# Recognition of a TfoX/Sxy family protein by a nanobody

The target is a bacterial protein of the TfoX/Sxy family, or possibly one domain of it.

Target sequence: MDTAERYATVVKALRRSRGVTTDAKGGFGTGALKTNDRIFAMLASGDRFVVKLPRSRVDALVDAGEGERYDPRHDGRLMKEWLVVGSRDGARWLALAKEALQFVRG

The binder is a 126-residue nanobody, numbered sequentially rather than by an antibody scheme.

Starting sequence: QVQLVESGGGSVQAGGSLRLSCAASGNISSLFNVGWFRQAPGKEREGVAALNPRSGLTYYADSVKGRFTVSLDNAKNTVYLQMNSLKPEDTALYYCAARLRPSDKYTLDSSAYDYWGQGTQVTVSA

Folding the sequences together gives this model.
């Protein structure tokens, strides 16, 4: 399963959740996942799956070897509340996206 | 203390391929990133590719995307750089480098790296 297909599976699972919307531009299953008009998960450039989490959670996951901090411009300005997920496991992607939904929703 | 030894450099015609190896002392999975850097005469050292041995994340400079692949063999404690479709512009001294901990510097920024090999020469003739 390629990265776009894996992400589309996450979108399919979550778009039925209350208050979850997707950015429809860019085709089926490619838009960012949003709640309260804020992005909580997306497939970024370079086939990187990124999720919005509390800083302390990002720190813990990076220290555990489960990802790296997101640098969208490749200039060293690391986003403190965004994790680039290392796993290629769709179940893990969905779990982290659900955690991100909880964080951003509330 | 990490020691890094590169090998696999050489001369090749444009369009050819080479595979570089970086053998690490100690457990390579304890490193945060292993990266490949290169320096051509008269130019600054630049990042080429990197990987995180634990997360599996890989990074590539735009100039090498689609042509170079970084990979890891844990059993041999070795990182590889497969270089395909080589161009004369790829001619440089190639270094393997490692960092132990995350930082607020970009993964292909040479100043983010603490341990360096001696380098292996890659020469691509037209």
């Amino acid at each position: 399963m390629d990265t776009a297909e894996r992400y589309a599976t996450v979108v399919k699972a979550l778009r039925r959740s209350r208050g979850v919307t997707t950015d429809a531009k860019g085709g089926f299953g490619t838009g960012a996942l949003k709640t309260n008009d804020r992005i909580f998960a997306m497939l970024a450039s370079g086939d990187r799956f990124v999720v919005k989490l509390p800083r302390s959670r990002v720190d813990a996951l990076v220290d555990a070897g489960e990802g790296e901090r997101y640098d969208p411009r490749h200039d060293g300005r690391l986003m403190k509340e965004w994790l680039v997920v290392g796993s290629r496991d769709g179940a893990r992607w969905l779990a982290l996206a659900k955690e991100a939904l909880q964080f951003v929703r509330g | 203390q990490v020691q890094l030894v590169e090998s696999g450099g050489g001369s090749v015609q444009a369009g050819g391929s080479l595979r570089l190896s970086c053998a690490a002392s100690g457990n390579i999975s304890s490193l945060f990133n292993v990266g490949w850097f290169r320096q051509a005469p008269g130019k600054e050292r630049e990042g080429v590719a990197a990987l995180n041995p634990r997360s599996g994340l890989t990074y590539y400079a735009d100039s090498v995307k689609g042509r170079f692949t970084v990979s890891l063999d844990n059993a041999k404690n070795t990182v590889y750089l497969q270089m395909n479709s080589l161009k004369p512009e790829d001619t440089a001294l190639y270094y393997c480098a490692a960092r132990l901990r995350p930082s607020d510097k970009y993964t292909l920024d040479s100043s983010a790296y603490d341990y360096w090999g001696q380098g292996t020469q890659v020469t691509v003739s037209a």

The site centers on a stretch of the target that runs from a helix (V62 to A64) through a loop (G65, E66) into a strand (G67 to R69). Nearby lie the target's strand residues R48, V84 and V85 and its loop from G86 to R88.

All structures and outcomes here are computed, and none has been tested by experiment. Each design is compared with the baseline, the best design up to that point.

## 1. T58D

The CDR2 substitution T58D is predicted to stabilize the complex greatly. Threonine has no steady partner, whereas aspartate forms a salt bridge with the target's R48 and hydrogen-bonds to it through its backbone. Binder residues P53, R54 and S55 also gain backbone hydrogen bonds to the target's S87 or R88, suggesting that the whole loop seats better. This design becomes the baseline.

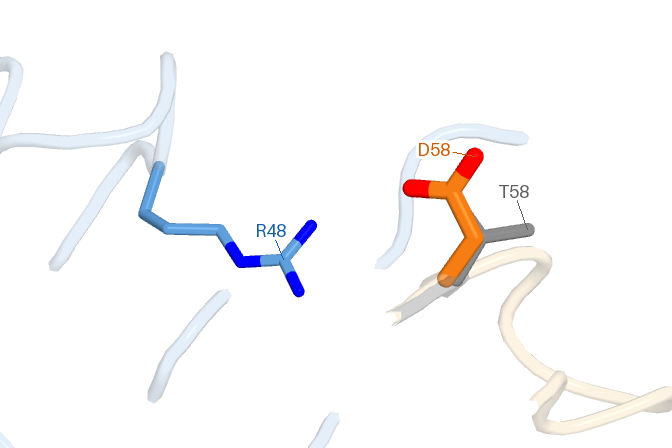
T58D beside target R48, with the old side chain gray, the new one orange and target residues blue. These views use one predicted model apiece and draw its polar contacts as dashes; the text follows the consensus of the predictions, so the two can differ.

## 2. F32Y

F32Y, in CDR1, leaves predicted affinity essentially unchanged. Phenylalanine rests against the target's V62 and E68, while tyrosine touches only E68, and its hydroxyl finds no hydrogen bond. The baseline keeps F32.

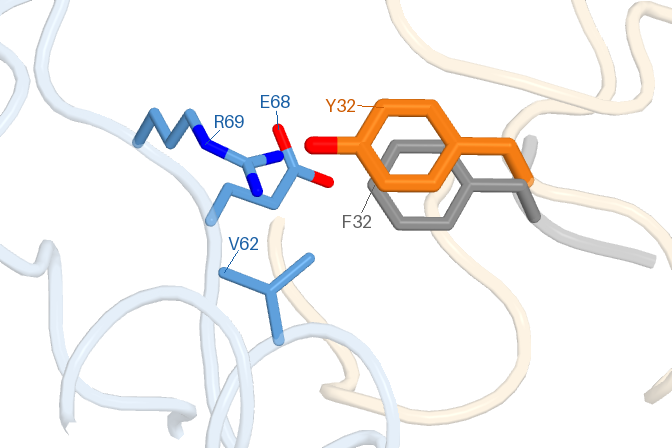
F32Y with target V62, E68 and R69.

## 3. F32L

Placing leucine at the same position, F32L, is expected to reduce affinity. The phenylalanine's contacts with target V62 and E68 vanish, although the binder's L57 now touches target R48. An aromatic ring probably spans a gap that leucine cannot. The substitution is dropped.

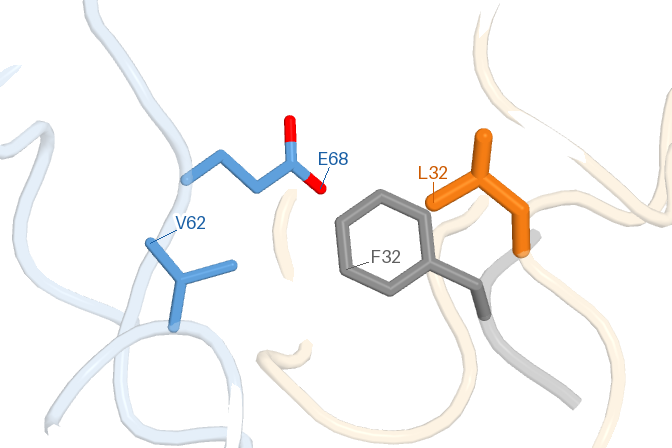
F32L with target V62 and E68.

## 4. R54Q

With R54Q in CDR2, the nanobody is far less likely to bind, by the model. Arginine lies along target G65, hydrogen-bonds to the backbone of D63 and A64, and reaches R88 through its own backbone. The glutamine variant has no reliable placement. Arginine's length and charge plausibly suit the carbonyls exposed at a helix end, and R54 stays.

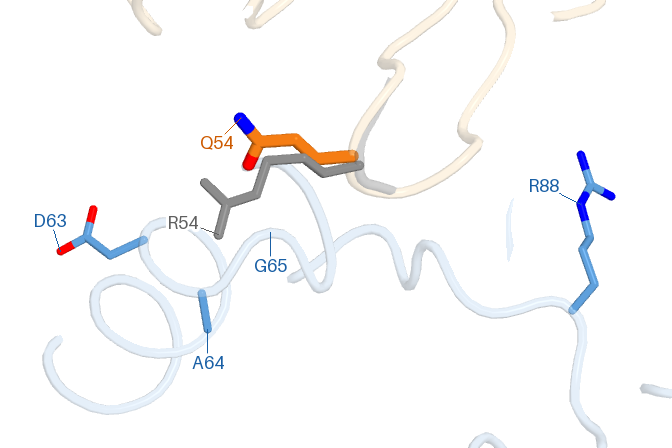
R54Q with target D63, A64, G65 and R88.

## 5. N33T and L57V

Together, N33T in CDR1 and L57V in CDR2 are predicted to impair binding severely. N33 only grazes target E68, but L57 nestles against the target's G67, E68, V84 and G86. The variant yields no dependable complex. Shortening the leucine is the likelier cause, though the two effects cannot be separated. Neither substitution is kept.

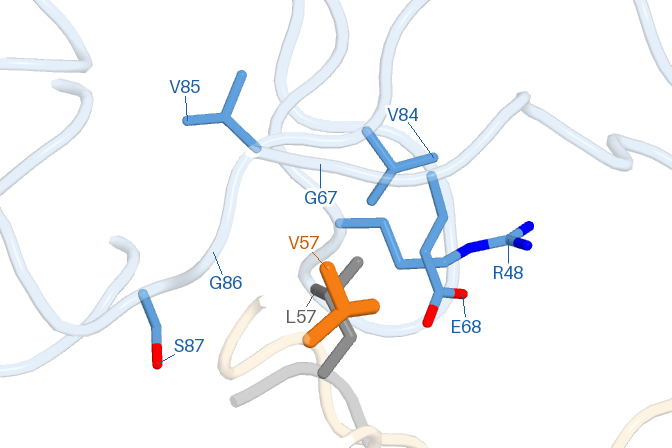
L57V with target R48, G67, E68 and V84 to S87.

## 6. F32Y and N52M

Combining F32Y in CDR1 with N52M in CDR2 is expected to enhance affinity. Methionine gives up asparagine's hydrogen bond and packing with target E68 and settles against G65, whose lack of a side chain leaves room for close approach. Y32 keeps the V62 contact, adds G65 and hydrogen-bonds to the V62 backbone.

The binder's S55 gains contacts with target E66 and R88, and L57 with R48, while R54 loses its bond to target D63 and Y106 leaves target H74. Since F32Y alone is neutral, methionine appears to matter, either by itself or by repositioning the tyrosine. Both substitutions enter the baseline.

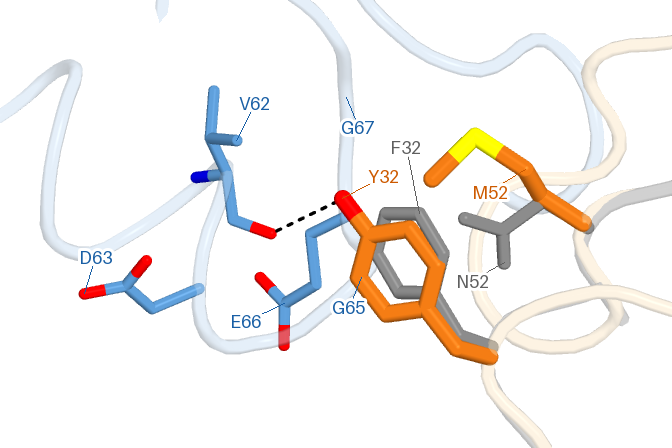
F32Y and N52M near target V62, D63 and G65 to G67, with the old binder laid onto the new pose.

## 7. Y32S and G56P

Y32S in CDR1, paired with G56P in CDR2, is predicted to destabilize the complex sharply. Serine lacks the ring that meets target V62 and G65, and proline constrains a backbone that hydrogen-bonds to target S87. Either could explain why no convincing arrangement emerges. The baseline stands.

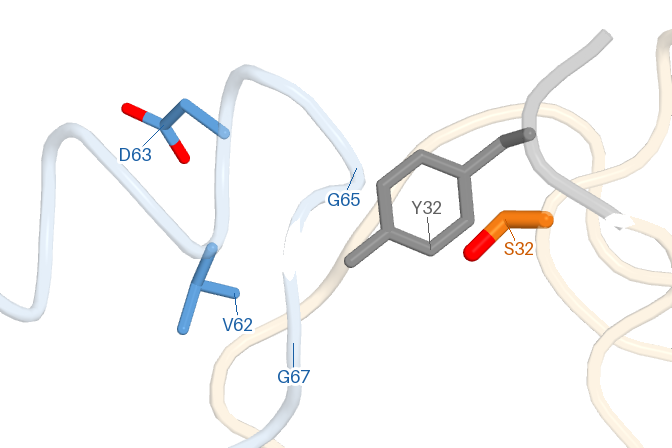
Y32S with target V62, D63, G65 and G67.

## 8. L57F

A large loss of affinity is expected from L57F in CDR2. Leucine fits among the target's R48, G67, E68, V84 and G86, but with phenylalanine the model cannot place the binder with confidence. Taken with the valine-containing design, this suggests a niche that selects for shape as well as hydrophobicity. L57 remains.

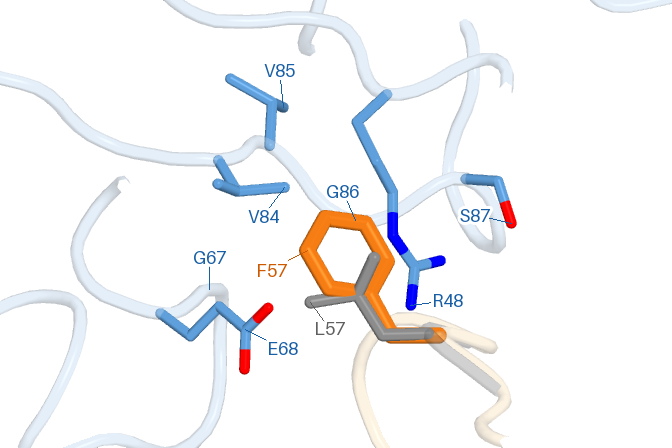
L57F laid onto the baseline pose, with target R48, G67, E68 and V84 to S87.

## 9. D58E

Lengthening the CDR2 acid with D58E is predicted to leave binding about the same. Glutamate retains the backbone hydrogen bond to target R48 but loses the salt bridge. That bridge therefore seems dispensable here, although a nearby negative charge may still help. The baseline keeps D58.

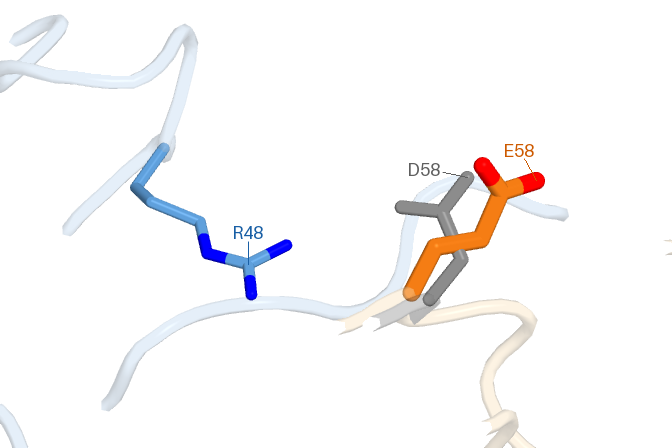
D58E with target R48.

## 10. K105Y

K105Y, in CDR3, makes the nanobody much less likely to bind, by the model. Lysine has no lasting contact with the target, yet the tyrosine variant has no trustworthy binding mode. The contacts do not explain this result, and K105 is retained.

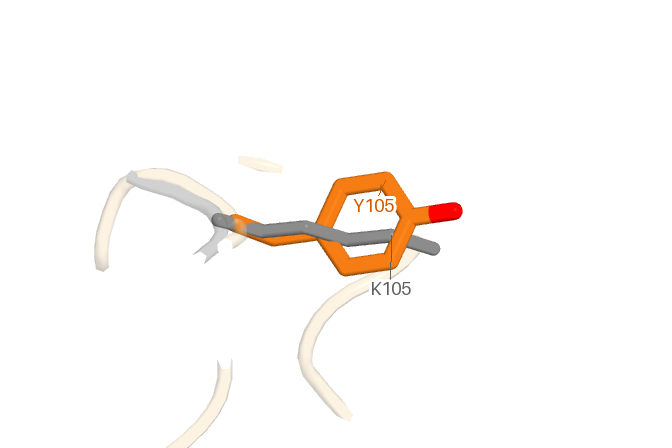
K105Y laid onto the baseline pose, with no target residue close enough to be drawn.

## 11. S55N

The CDR2 substitution S55N is predicted to impair binding greatly. Serine touches target E66 and forms backbone-to-backbone hydrogen bonds with G65, S87 and R88. Asparagine replaces these with a contact to target G86, and the binder's L57 slips off target G67 and E68. New contacts from binder Y32, M52 and P102 do not compensate. A small side chain probably lets the backbones meet, so S55 stays.

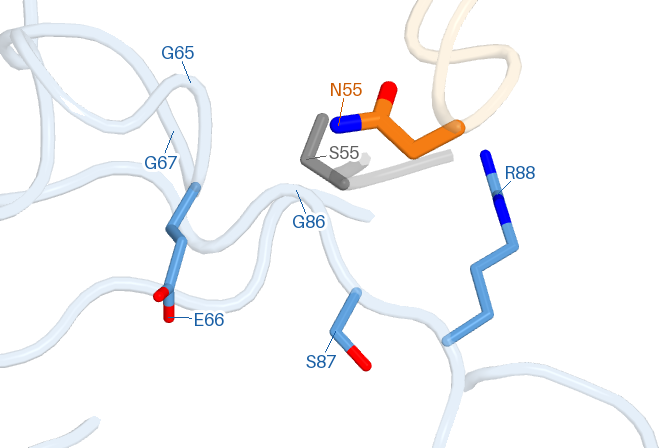
S55N with target G65 to G67 and G86 to R88.

## 12. R54Q and G56Y

Affinity is expected to fall steeply with R54Q and G56Y, both in CDR2. In the baseline, R54 engages target A64 and G65, and G56 hydrogen-bonds to target S87. The variant finds no credible position. Because R54Q is already damaging alone on an earlier baseline, the tyrosine's share is unknown. Both are discarded.

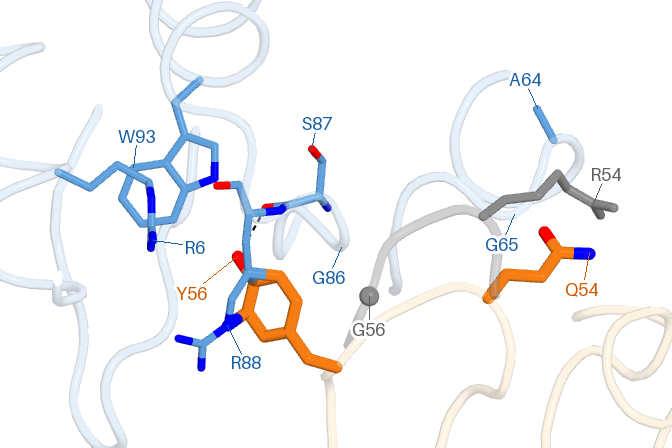
R54Q and G56Y with target A64, G65, G86 to R88, R6 and W93.

## 13. R54V and Y59R

The CDR2 pair R54V and Y59R is predicted to destabilize the complex substantially. Valine still touches target G65 but loses arginine's hydrogen bond to the A64 backbone. R59 trades tyrosine's hydrogen bond and packing with target E68 for a salt bridge, while bringing positive charge close to target R48.

The binder's S55 and G56 also lose their bonds to the target's S87 and R88 loop, which a new salt bridge between binder D104 and target R69 does not offset. Either substitution could be responsible, and neither is kept.

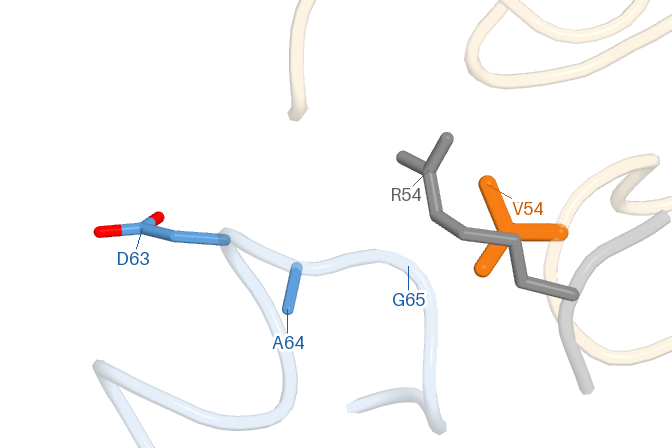
R54V with target D63, A64 and G65.

## 14. G56V

By the model, G56V in CDR2 leaves the nanobody far less likely to bind. Glycine's backbone bond to target S87 gives way to one with G86, and valine leans on R88. The binder's S55 loses its bond to target G65, and Y32 exchanges its bond to target V62 for one to G67. A side chain here seems to shift the loop out of register, consistent with the proline and tyrosine designs. G56 remains.

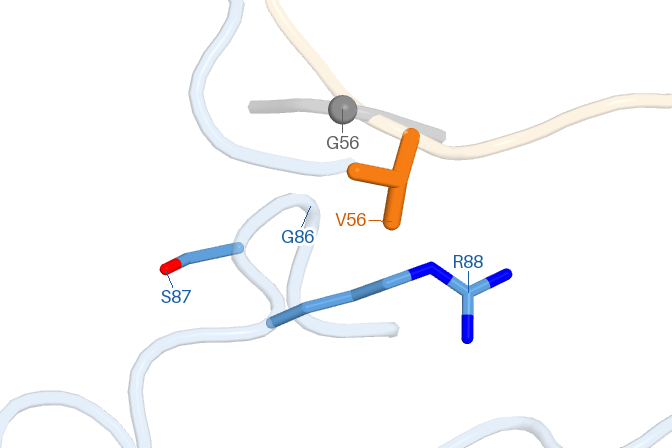
G56V with target G86, S87 and R88.

## 15. R54S

R54S, in CDR2, is expected to reduce affinity drastically. Arginine's contacts with target A64 and G65 disappear, and no well-defined complex results. As with glutamine and valine, a shorter, neutral residue appears unable to secure the helix end. The baseline is unchanged.

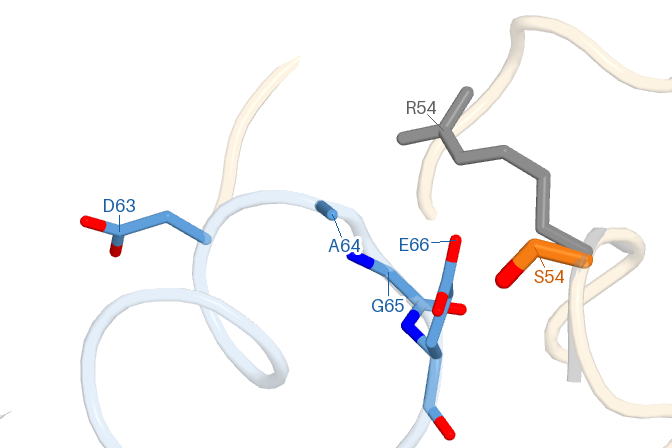
R54S laid onto the baseline pose, with target D63 to E66.

## 16. T107R

Introducing T107R in CDR3 is predicted to improve binding. Threonine makes no persistent contact, whereas arginine forms a salt bridge with target E68. The binder's P102 now meets target D63, and D104 lies against target R69 and pairs with its charge. Complementary charges apparently draw CDR3 onto the strand without disturbing CDR2. This design becomes the baseline.

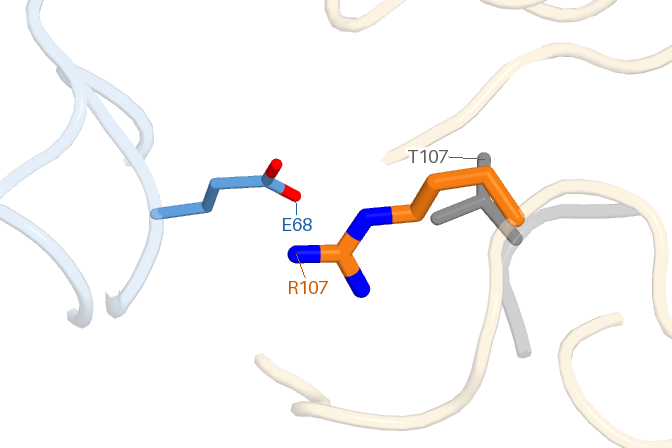
T107R with target E68.

## 17. S55M

S55M, in CDR2, is predicted to destabilize the complex markedly. Methionine touches target G67 and G86 and still bonds to S87, but serine's backbone bonds to G65 and R88 and its E66 contact are gone. The binder's Y32 also loses hold of target V62 and G65. As with asparagine, extra bulk probably displaces the loop, and S55 is retained.

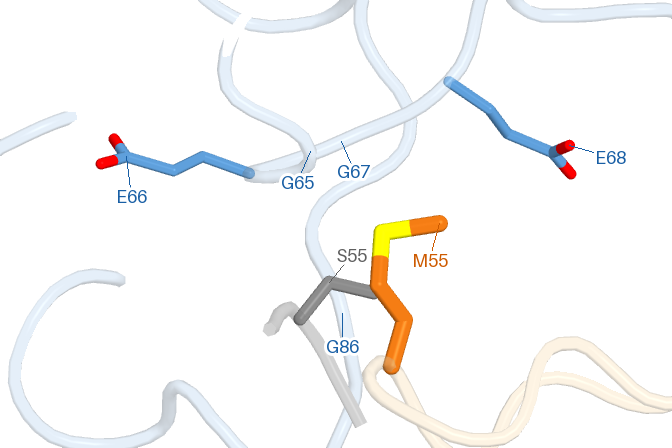
S55M with target G65 to E68 and G86.

## What the target favors

The best design is design 16, carrying F32Y, N52M, T58D and T107R. It is predicted to bind far better than the starting nanobody, with a confidently modelled interface.

Final sequence: QVQLVESGGGSVQAGGSLRLSCAASGNISSLYNVGWFRQAPGKEREGVAALMPRSGLDYYADSVKGRFTVSLDNAKNTVYLQMNSLKPEDTALYYCAARLRPSDKYRLDSSAYDYWGQGTQVTVSA

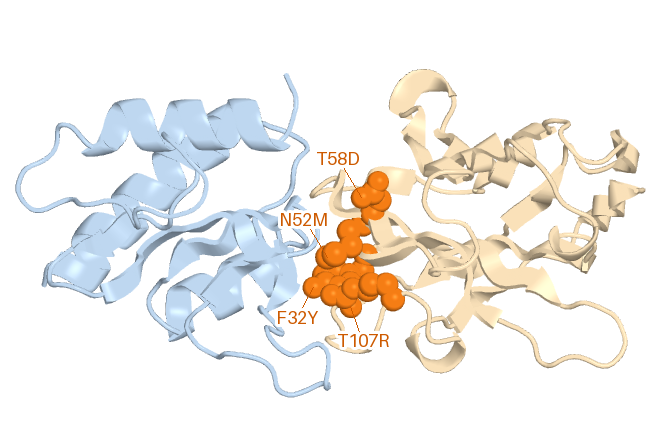
The final complex, with the target pale blue, the binder pale orange and side chains that differ from the start as orange spheres.

The predictions favor an interface carried by CDR2. Binder position 54 calls for arginine at the target's helix end. A small serine at 55 and glycine at 56 allow backbone bonding to the target's loops, leucine at 57 fits the niche beside target V84, and either acid at 58 suits target R48.

Around this core, the model prefers an aromatic residue at binder position 32, with tyrosine and M52 together covering target V62 and G65. Binder Y59 and R107 engage target E68, while D104 pairs with target R69.

The predictions argue against shortening binder R54, enlarging S55 or G56, reshaping L57, and placing leucine at 32 or tyrosine at 105. Positive charge near target R48 is also suspect, though it is never tested alone.